# Mutating a minibinder against a Paenibacillus YopX domain protein

The target is a YopX protein domain-containing protein from Paenibacillus, possibly a single domain of it.

Target sequence: MKIYINNIQRDVDEGYVIDFVSSYGVGVATYIGEKPAPNKECFVEVDIEGVLRWGEDIEKCSAKLYKIEKLGNLIWIYGTLESLDEDGYAILRIGESIVSLETSGQNFPIGSNIKVKSSNVKLYDVGY

Starting binder, 66 residues: NEEEEEEEEEILREIIYFLWEILKWLKKEGKDKDPYFQIVQELYFELEKKLKRLRKRRRKRKRKEQ

Folding the sequences together gives this model.
């Protein structure tokens, strides 16, 4: 996913909490590794840590949207449920990008429009 | 094992990069509606899913070791 880093909010043990802009909207996440350059475009992998619960962290959305919204230190990621494995590994489609999810509970049907909330989002530099 | 996973991740990254370059070139040539573009794009997405699963498993293991 291509992002623009607006601001580095603070240093943390594993990296840097940043504000970012993407073609899908504005977000907040922890950039893993060395200090990124602010006010510059970069390509990242978005990783949502932890186990997400269907009906709690993952909600059904009435419209097909590819969107990222920031609410304080929490973000919502809107997309479609592209795949789900028996062990709860799921793929959220957001435009031309995918986000992998670990999930628990009673899932929605594959192809559902969903929104996913998390305050535990990590960004990794894409190593092409 | 860890060495096999590291090699798999590197191979997947290289293949995915190559497919992405092909897709970019085909789009520049106005061929993003061709059946070949769709076939390459499907493979790109399938390998990207596989890479993300592998990375998520490896990252989860590293977090447990802390």
């Amino acid at each position: 996913m291509k992002i623009y880093i607006n601001n580095i909010q603070r240093d943390v043990d594993e990296g840097y909490v940043i504000d970012f802009v993407s073609s899908y909207g504005v977000g907040v996440a922890t950039y893993i590794g060395e200090k990124p350059a602010p006010n510059k475009e970069c390509f990242v992998e978005v990783d949502i840590e932890g186990v997400l619960r269907w009906g709690e962290d993952i909600e059904k959305c009435s419209a097909k949207l590819y969107k990222i919204e920031k609410l304080g230190n929490l973000i919502w990621i809107y997309g479609t449920l592209e795949s789900l494995d028996e062990d709860g590994y799921a793929i959220l489609r957001i435009g031309e990008s995918i986000v992998s999810l670990e999930t628990s509970g009673q899932n929605f049907p594959i192809g559902s429009n969903i929104k996913v909330k998390s305050s535990n989002v990590k960004l990794y530099d894409v190593g092409y | 094992n860890e060495e096999e996973e590291e090699e798999e991740e590197e191979i997947l990254r290289e293949i995915i990069y190559f497919l992405w370059e092909i897709l970019k070139w085909l789009k520049k040539e106005g061929k993003d509606k061709d059946p070949y573009f769709q076939i390459v794009q499907e493979l790109y997405f399938e390998l990207e899913k596989k890479l993300k699963r592998l990375r998520k498993r490896r990252r989860k293991r590293k977090r447990k070791e802390q």

The target's site spans strands and loops, mixing acidic residues such as E45, D47, D85 and E102 with the nonpolar surfaces of Y89, I91, I98 and Y128. The binder meets it mainly through helix 2, which is rich in lysine and arginine.

Nothing here is measured: all structures and binding outcomes are computational predictions. Each step mutates the template, meaning the best design so far.

## Step 1: Y17H and K49V

With Y17H and K49V, is the complex more or less stable?

Prediction: About equally stable.

In helix 1, histidine 17 only grazes target Y128, where tyrosine packs. In helix 2, valine 49 keeps the contact with target I91 but loses a backbone hydrogen bond to Y89. New contacts from binder E48, L51 and R55 to the target's C-terminal loop may compensate. The template stays.

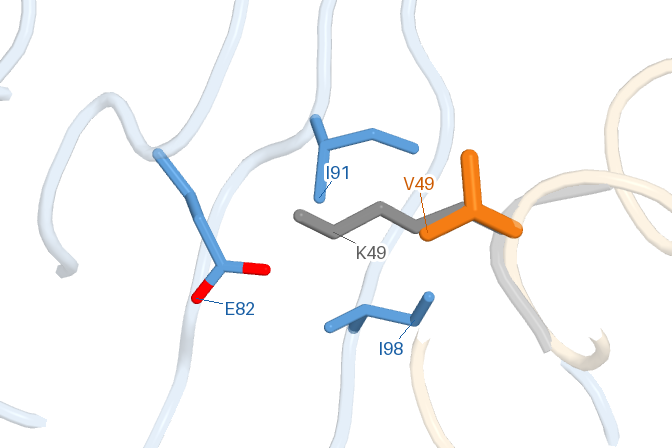
K49V near target E82, I91 and I98, with the old side chain gray, the new one orange and target residues blue. Throughout, dashed lines are the polar contacts of just the one model drawn; the text follows the consensus of the predictions, so the two can differ.

## Step 2: F45W, E48S and R53M

Should the F45W, E48S, R53M variant bind worse than the template?

Prediction: Yes, worse.

Tryptophan 45 lies against target R93 as phenylalanine does, but the short serine 48 nearly loses target I98. Methionine 53 packs along target Y89, A90 and I91 without arginine's salt bridges to D85 and D87, although binder R57 picks up D85. Either loss could contribute, and the mutations are dropped.

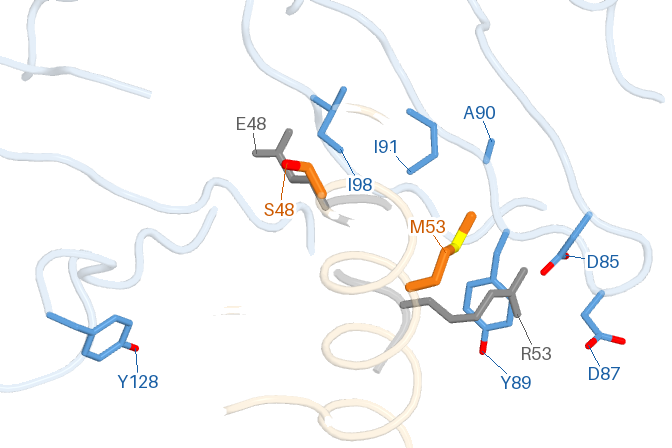
R53M and E48S near target D85, D87, Y89 and I98.

## Step 3: E21Y, F45N and K49R

Would you expect E21Y, F45N and K49R to help the binder engage the target?

Prediction: Yes, they should help.

Arginine 49 keeps lysine's contacts and adds a hydrogen bond to target S83 and a salt bridge to D85, plausibly through its longer reach. Asparagine 45 largely gives up the packing on target R93, and helix 1 position 21 has no steady contact before or after. No mutation can be credited alone; all three enter the template.

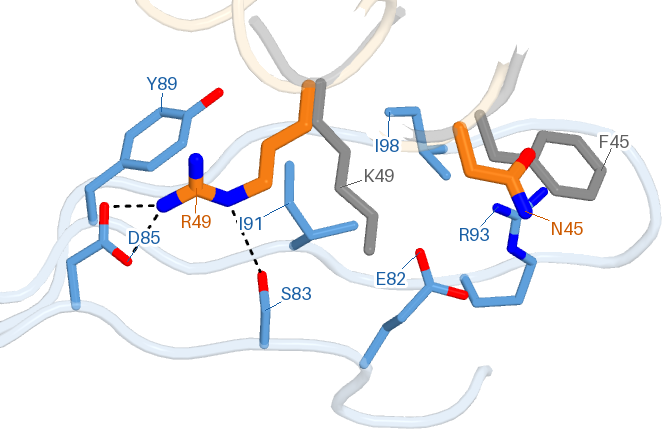
K49R and F45N near target S83, D85, I91 and R93.

## Step 4: Y17W, R55Y and R59K

Is it correct that the Y17W, R55Y, R59K variant outbinds the template?

Prediction: Incorrect; it falls far short.

In the template, binder Y17 rests on target Y128, R55 pairs with target E45, and R59 with both E45 and D47. The variant has no reliable placement, so its contacts cannot be read. Added aromatic bulk or poorer pairing with these acids may be responsible. The template stays.

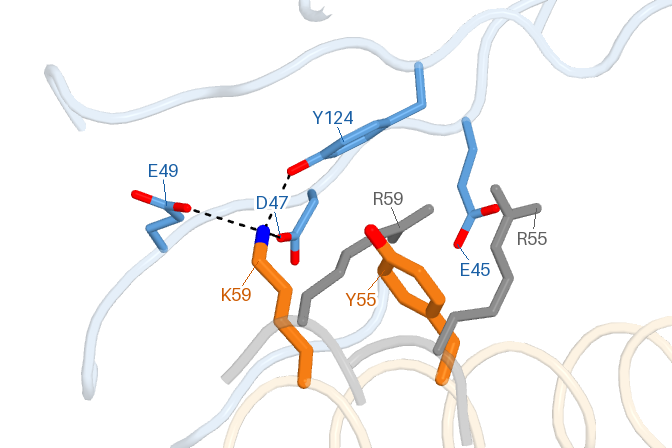
R59K and R55Y near target E45, D47 and Y124.

## Step 5: R49V and R61A

Do R49V and R61A strengthen or weaken the complex?

Prediction: They weaken it.

Valine 49 packs on target I91 and I98 but forfeits arginine's polar contacts with S83, D85 and Y89. Position 61 has no steady contact either way, making position 49 the likelier cause. Valine may cost more here than in step 1 because this arginine has more bonds to lose. Neither mutation is kept.

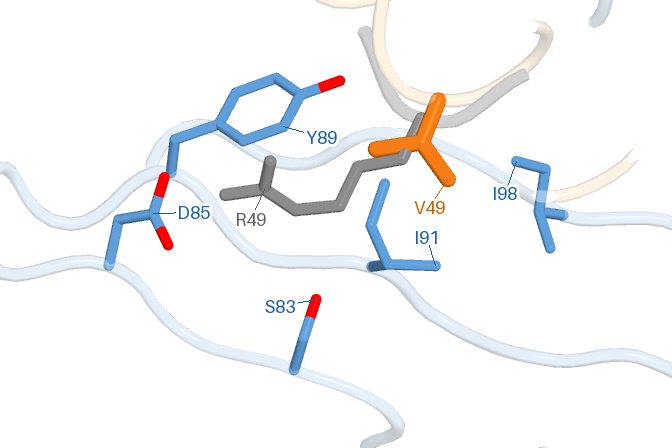
R49V near target S83, D85, Y89, I91 and I98.

## Step 6: Y17H, W20H and R57K

Do Y17H, W20H and R57K make the complex more or less stable?

Prediction: About equally stable.

Histidine 17 offers target Y128 a flat ring, much as tyrosine does. Positions 20 and 57 have no steady hold on the target before or after, which fits the unchanged outcome. The template stays.

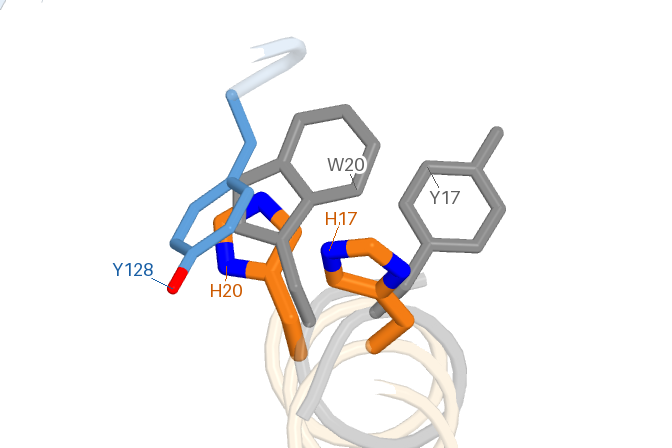
Y17H and W20H near target Y128.

## Step 7: N45G, R49Q and R55F

Should N45G, R49Q and R55F leave binding worse than the template's?

Prediction: Yes, far worse.

The binder no longer settles into a trustworthy position. The mutations remove the charges that pair with target D85 and E45, and put glycine, which tends to destabilize helices, inside helix 2. As in step 4, position 55 becomes aromatic, but its effect is not isolated. All are discarded.

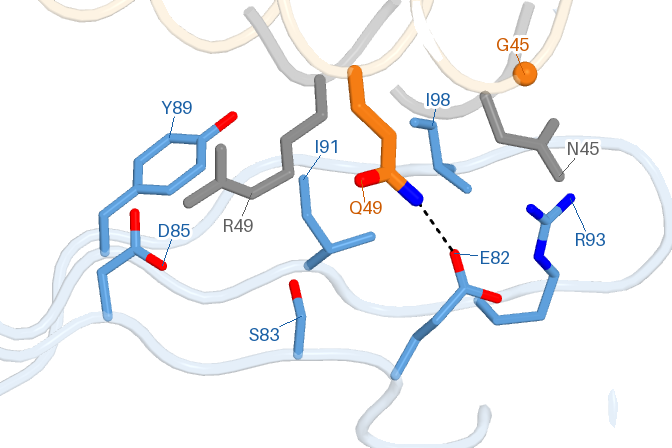
R49Q and N45G near target S83, D85, I91 and R93.

## Step 8: N45Y, E48A and K52Q

Would you expect N45Y, E48A and K52Q to help engagement?

Prediction: No, they should hinder it.

Tyrosine 45 restores packing on target R93, but alanine 48 scarcely reaches I98. Glutamine 52 trades a salt bridge with target E45 for packing and a hydrogen bond to the I98 backbone. Binder R49 and K56 also lose hydrogen bonds to target Y89 and S100, respectively. Shortening E48 again accompanies a setback, hinting that its length matters. The template stays.

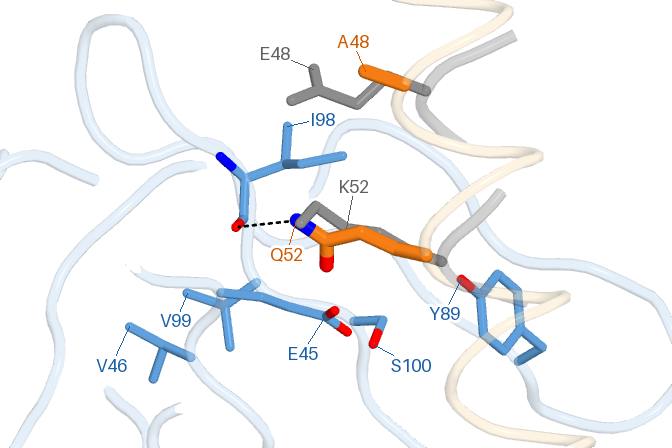
K52Q and E48A near target E45, I98 and S100.

## Step 9: R49K, K52M and R55N

Is it correct that the R49K, K52M, R55N variant outbinds the template?

Prediction: Correct; it does.

Lysine 49 leaves target S83 and D85 for a salt bridge with E82, and lies across I91 and I98. Methionine 52 gives up its predecessor's salt bridge but packs on target E45, I98, V99 and S100. Asparagine 55 holds target E45 by a hydrogen bond instead of a salt bridge. Apparently this patch does not need so much positive charge. The trio joins the template.

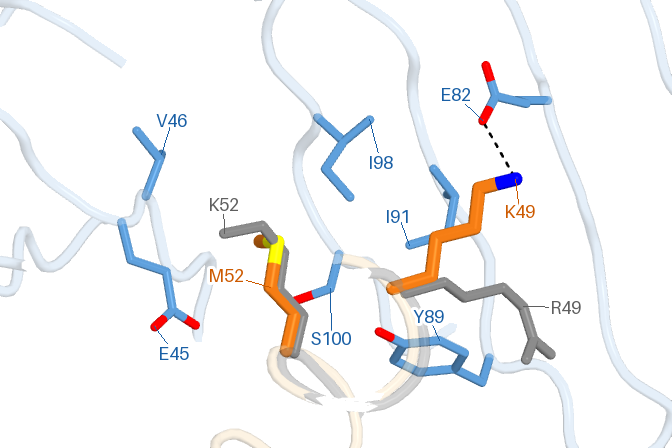
R49K and K52M near target E45, E82, I91, I98 and S100.

## Step 10: K49R, R53L and K56N

Do K49R, R53L and K56N strengthen or weaken the complex?

Prediction: They weaken it greatly.

Arginine 49 keeps target E82 but sits near the positive R93. Leucine 53 stays on target Y89 and loses the salt bridges to D85 and D87. Asparagine 56 hydrogen-bonds to target E102 but loses lysine's salt bridge to D47 and its bonds to the I48 and S100 backbones. Stripping so many polar links at once probably explains the drop. The template stays.

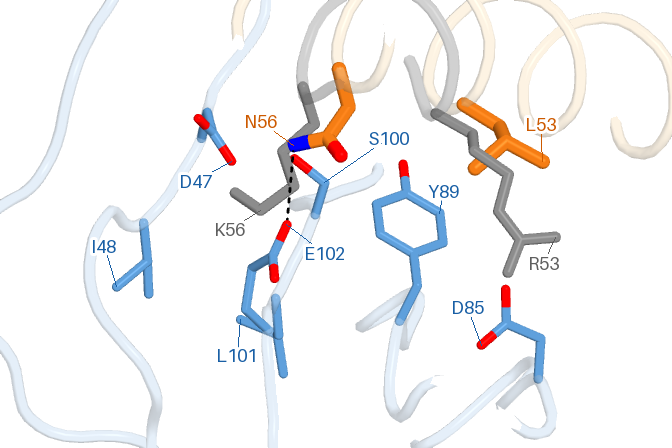
K56N and R53L near target D47, I48, D85, S100 and E102.

## Step 11: R53L, K56W and R63H

With R53L, K56W and R63H, is the complex more or less stable?

Prediction: Less stable.

Leucine 53 retains only its packing on target Y89. Tryptophan 56 covers target Y89 and E102 but replaces none of lysine's bonds to D47 or the backbone. Histidine 63 loses arginine's salt bridge with target E49. Nonpolar contact seems a poor substitute for these charge pairs together, and nothing is carried forward.

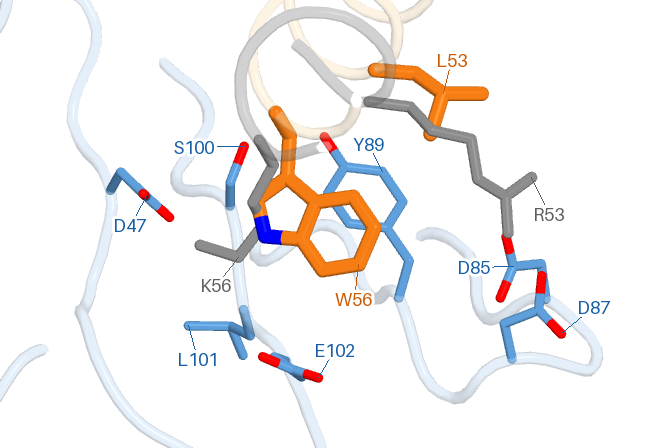
K56W and R53L near target D47, D85, D87, Y89 and E102.

## Step 12: M52H and R53F

Should the M52H, R53F variant bind worse than the template?

Prediction: No, about the same.

Histidine 52 keeps target E45 and I98 but leaves V99 and S100. Phenylalanine 53 retains the packing and backbone hydrogen bond with target Y89, while binder Y44 gains a hydrogen bond to Y128. The salt bridges from 53 are thus dispensable here, which casts more suspicion on position 56 in steps 10 and 11. The template stays.

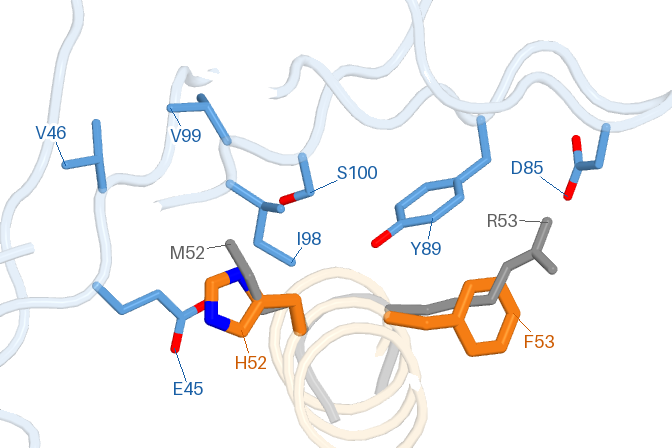
M52H and R53F near target E45, D85, Y89 and I98.

## Step 13: I16L and M52A

Would you expect I16L and M52A to help engagement?

Prediction: Yes, they should help.

Leucine 16, like isoleucine, merely brushes target Y128. Alanine 52 gives up methionine's packing, only skimming target E45, Y89, I98 and S100. Meanwhile binder R13 packs on target V126 and binder Y44 hydrogen-bonds to Y128. The local contacts do not explain the gain; a small, helix-favoring residue may let the binder seat better. Both mutations enter the template.

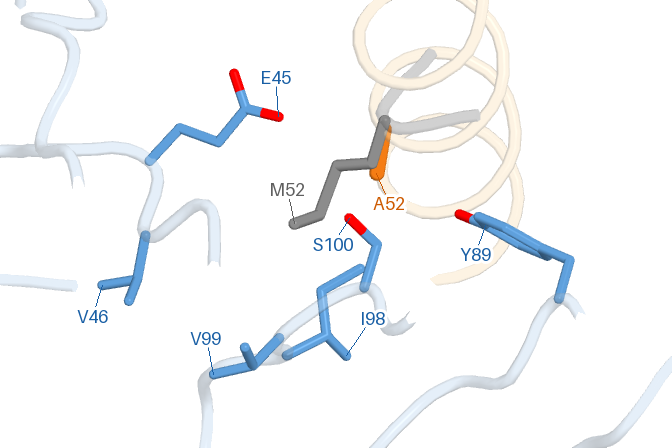
M52A near target E45, Y89, I98 and S100.

## Step 14: L16V and Y17H

Is it correct that the L16V, Y17H variant outbinds the template?

Prediction: Incorrect; they are on par.

Valine 16 remains marginal to the interface. Histidine 17 keeps target Y128 and adds packing and a hydrogen bond to the V126 backbone. However, binder R13 loses V126 and Y44 loses its bond to Y128, so the changes appear to cancel. The template stays.

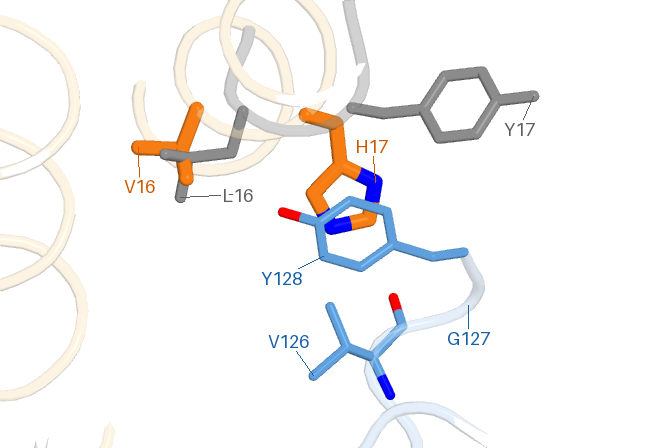
Y17H and L16V near target V126, G127 and Y128.

## Step 15: R13Q, L16F and K49R

Do R13Q, L16F and K49R strengthen or weaken the complex?

Prediction: They weaken it greatly.

Glutamine 13 loses arginine's hold on target V126, and phenylalanine 16 finds no steady partner. Binder W20 leaves target F43, and Y44 loses its bond to Y128. Arginine 49 keeps target E82 and I91 but not I98. Since step 14 tolerates losing the R13 contacts, a broader loosening around helix 1 may be involved. None is kept.

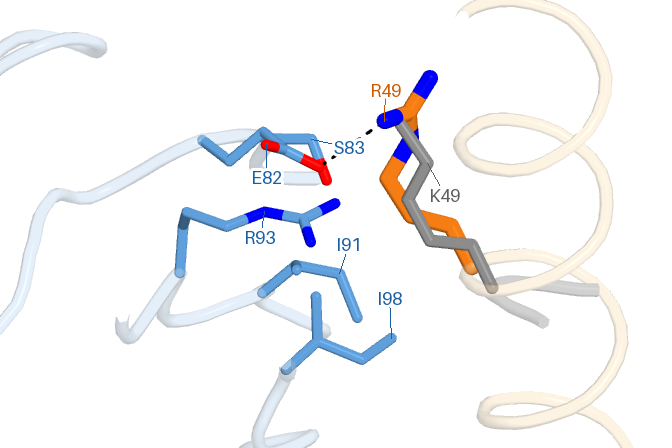
K49R near target E82, I91, R93 and I98.

## Step 16: Y17H, W20H and Q41R

Do Y17H, W20H and Q41R make the complex more or less stable?

Prediction: About equally stable.

Both histidines preserve the packing of the larger rings, 17 on target Y128 and 20 on F43 and Y128. Arginine 41 just reaches target E96, where glutamine has no steady contact, and binder R13 lets go of V126. Smaller rings seem sufficient here. The template stays.

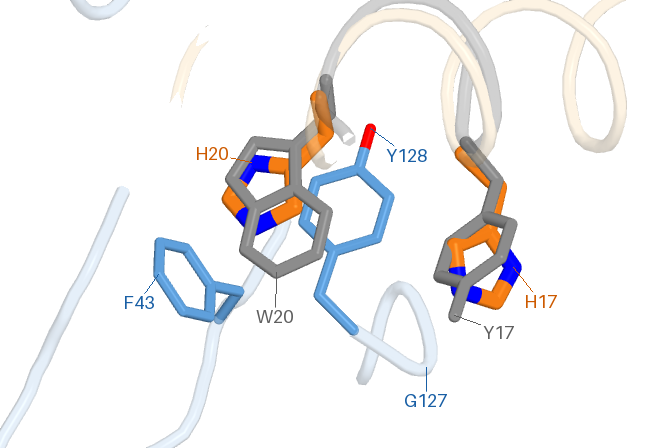
W20H and Y17H near target F43 and Y128.

## Step 17: Y17H, Q41R and K49V

Should the Y17H, Q41R, K49V variant bind worse than the template?

Prediction: No, about the same.

Histidine 17 again rests on target Y128. Valine 49 keeps target I91 and I98, shedding both lysine's salt bridge to E82 and its unfavorable closeness to R93. Arginine 41 gains a salt bridge with target E96. These trades plausibly balance, and the template stays.

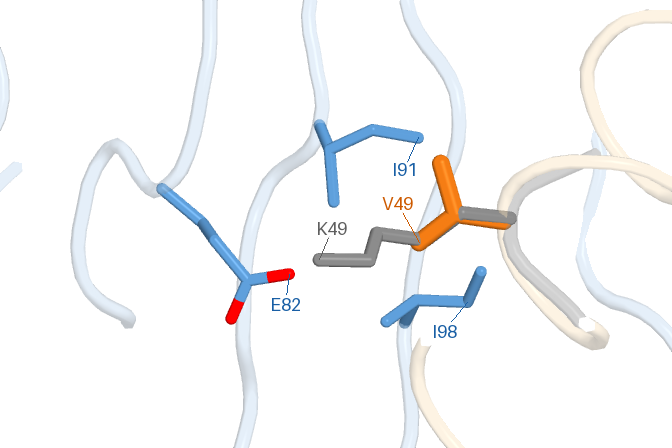
K49V near target E82, I91 and I98.

## What the predictions favor

The best design is that of step 13, carrying I16L, E21Y, F45N, K52A and R55N, with position 49 back at lysine. It is predicted to bind far better than the start, with a confidently modelled interface.

Final binder: NEEEEEEEEEILREILYFLWYILKWLKKEGKDKDPYFQIVQELYNELEKKLARLNKRRRKRKRKEQ

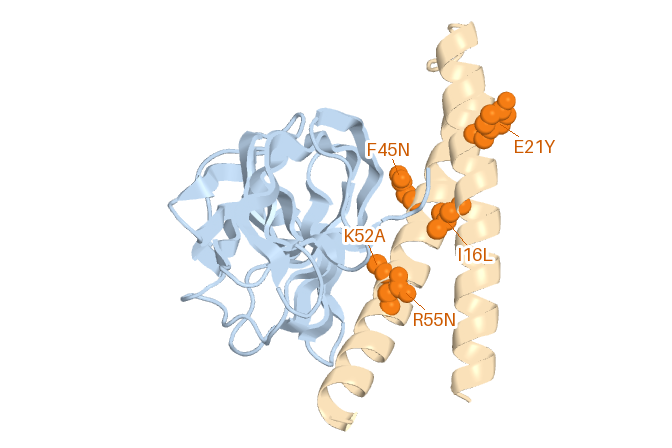
The whole final complex, with the target pale blue, the binder pale orange and side chains that differ from the start as orange spheres.

The predictions favor a helix presenting long, positive side chains to the target's acids: binder K56 to D47 and the nearby backbone, R59 to E45, K60 to E102 and R63 to E49. Binder R53 pairs with target D85 and D87, though phenylalanine against Y89 can also serve.

Over target I91 and I98, the favored design keeps the long side chains of binder E48 and K49; the best choice at 49 depends on context. Near target E45 it carries a small alanine at 52 and a neutral hydrogen-bonding residue at 55. Rings at binder 17, 20 and 44 cover target Y128, with 20 also reaching F43, and histidine suffices at 17 and 20.

The changes to avoid are replacing K56, shortening E48, placing an aromatic at 55 and removing several charge pairs at once. Each appears only alongside other mutations, so these cautions remain inferences from the predictions.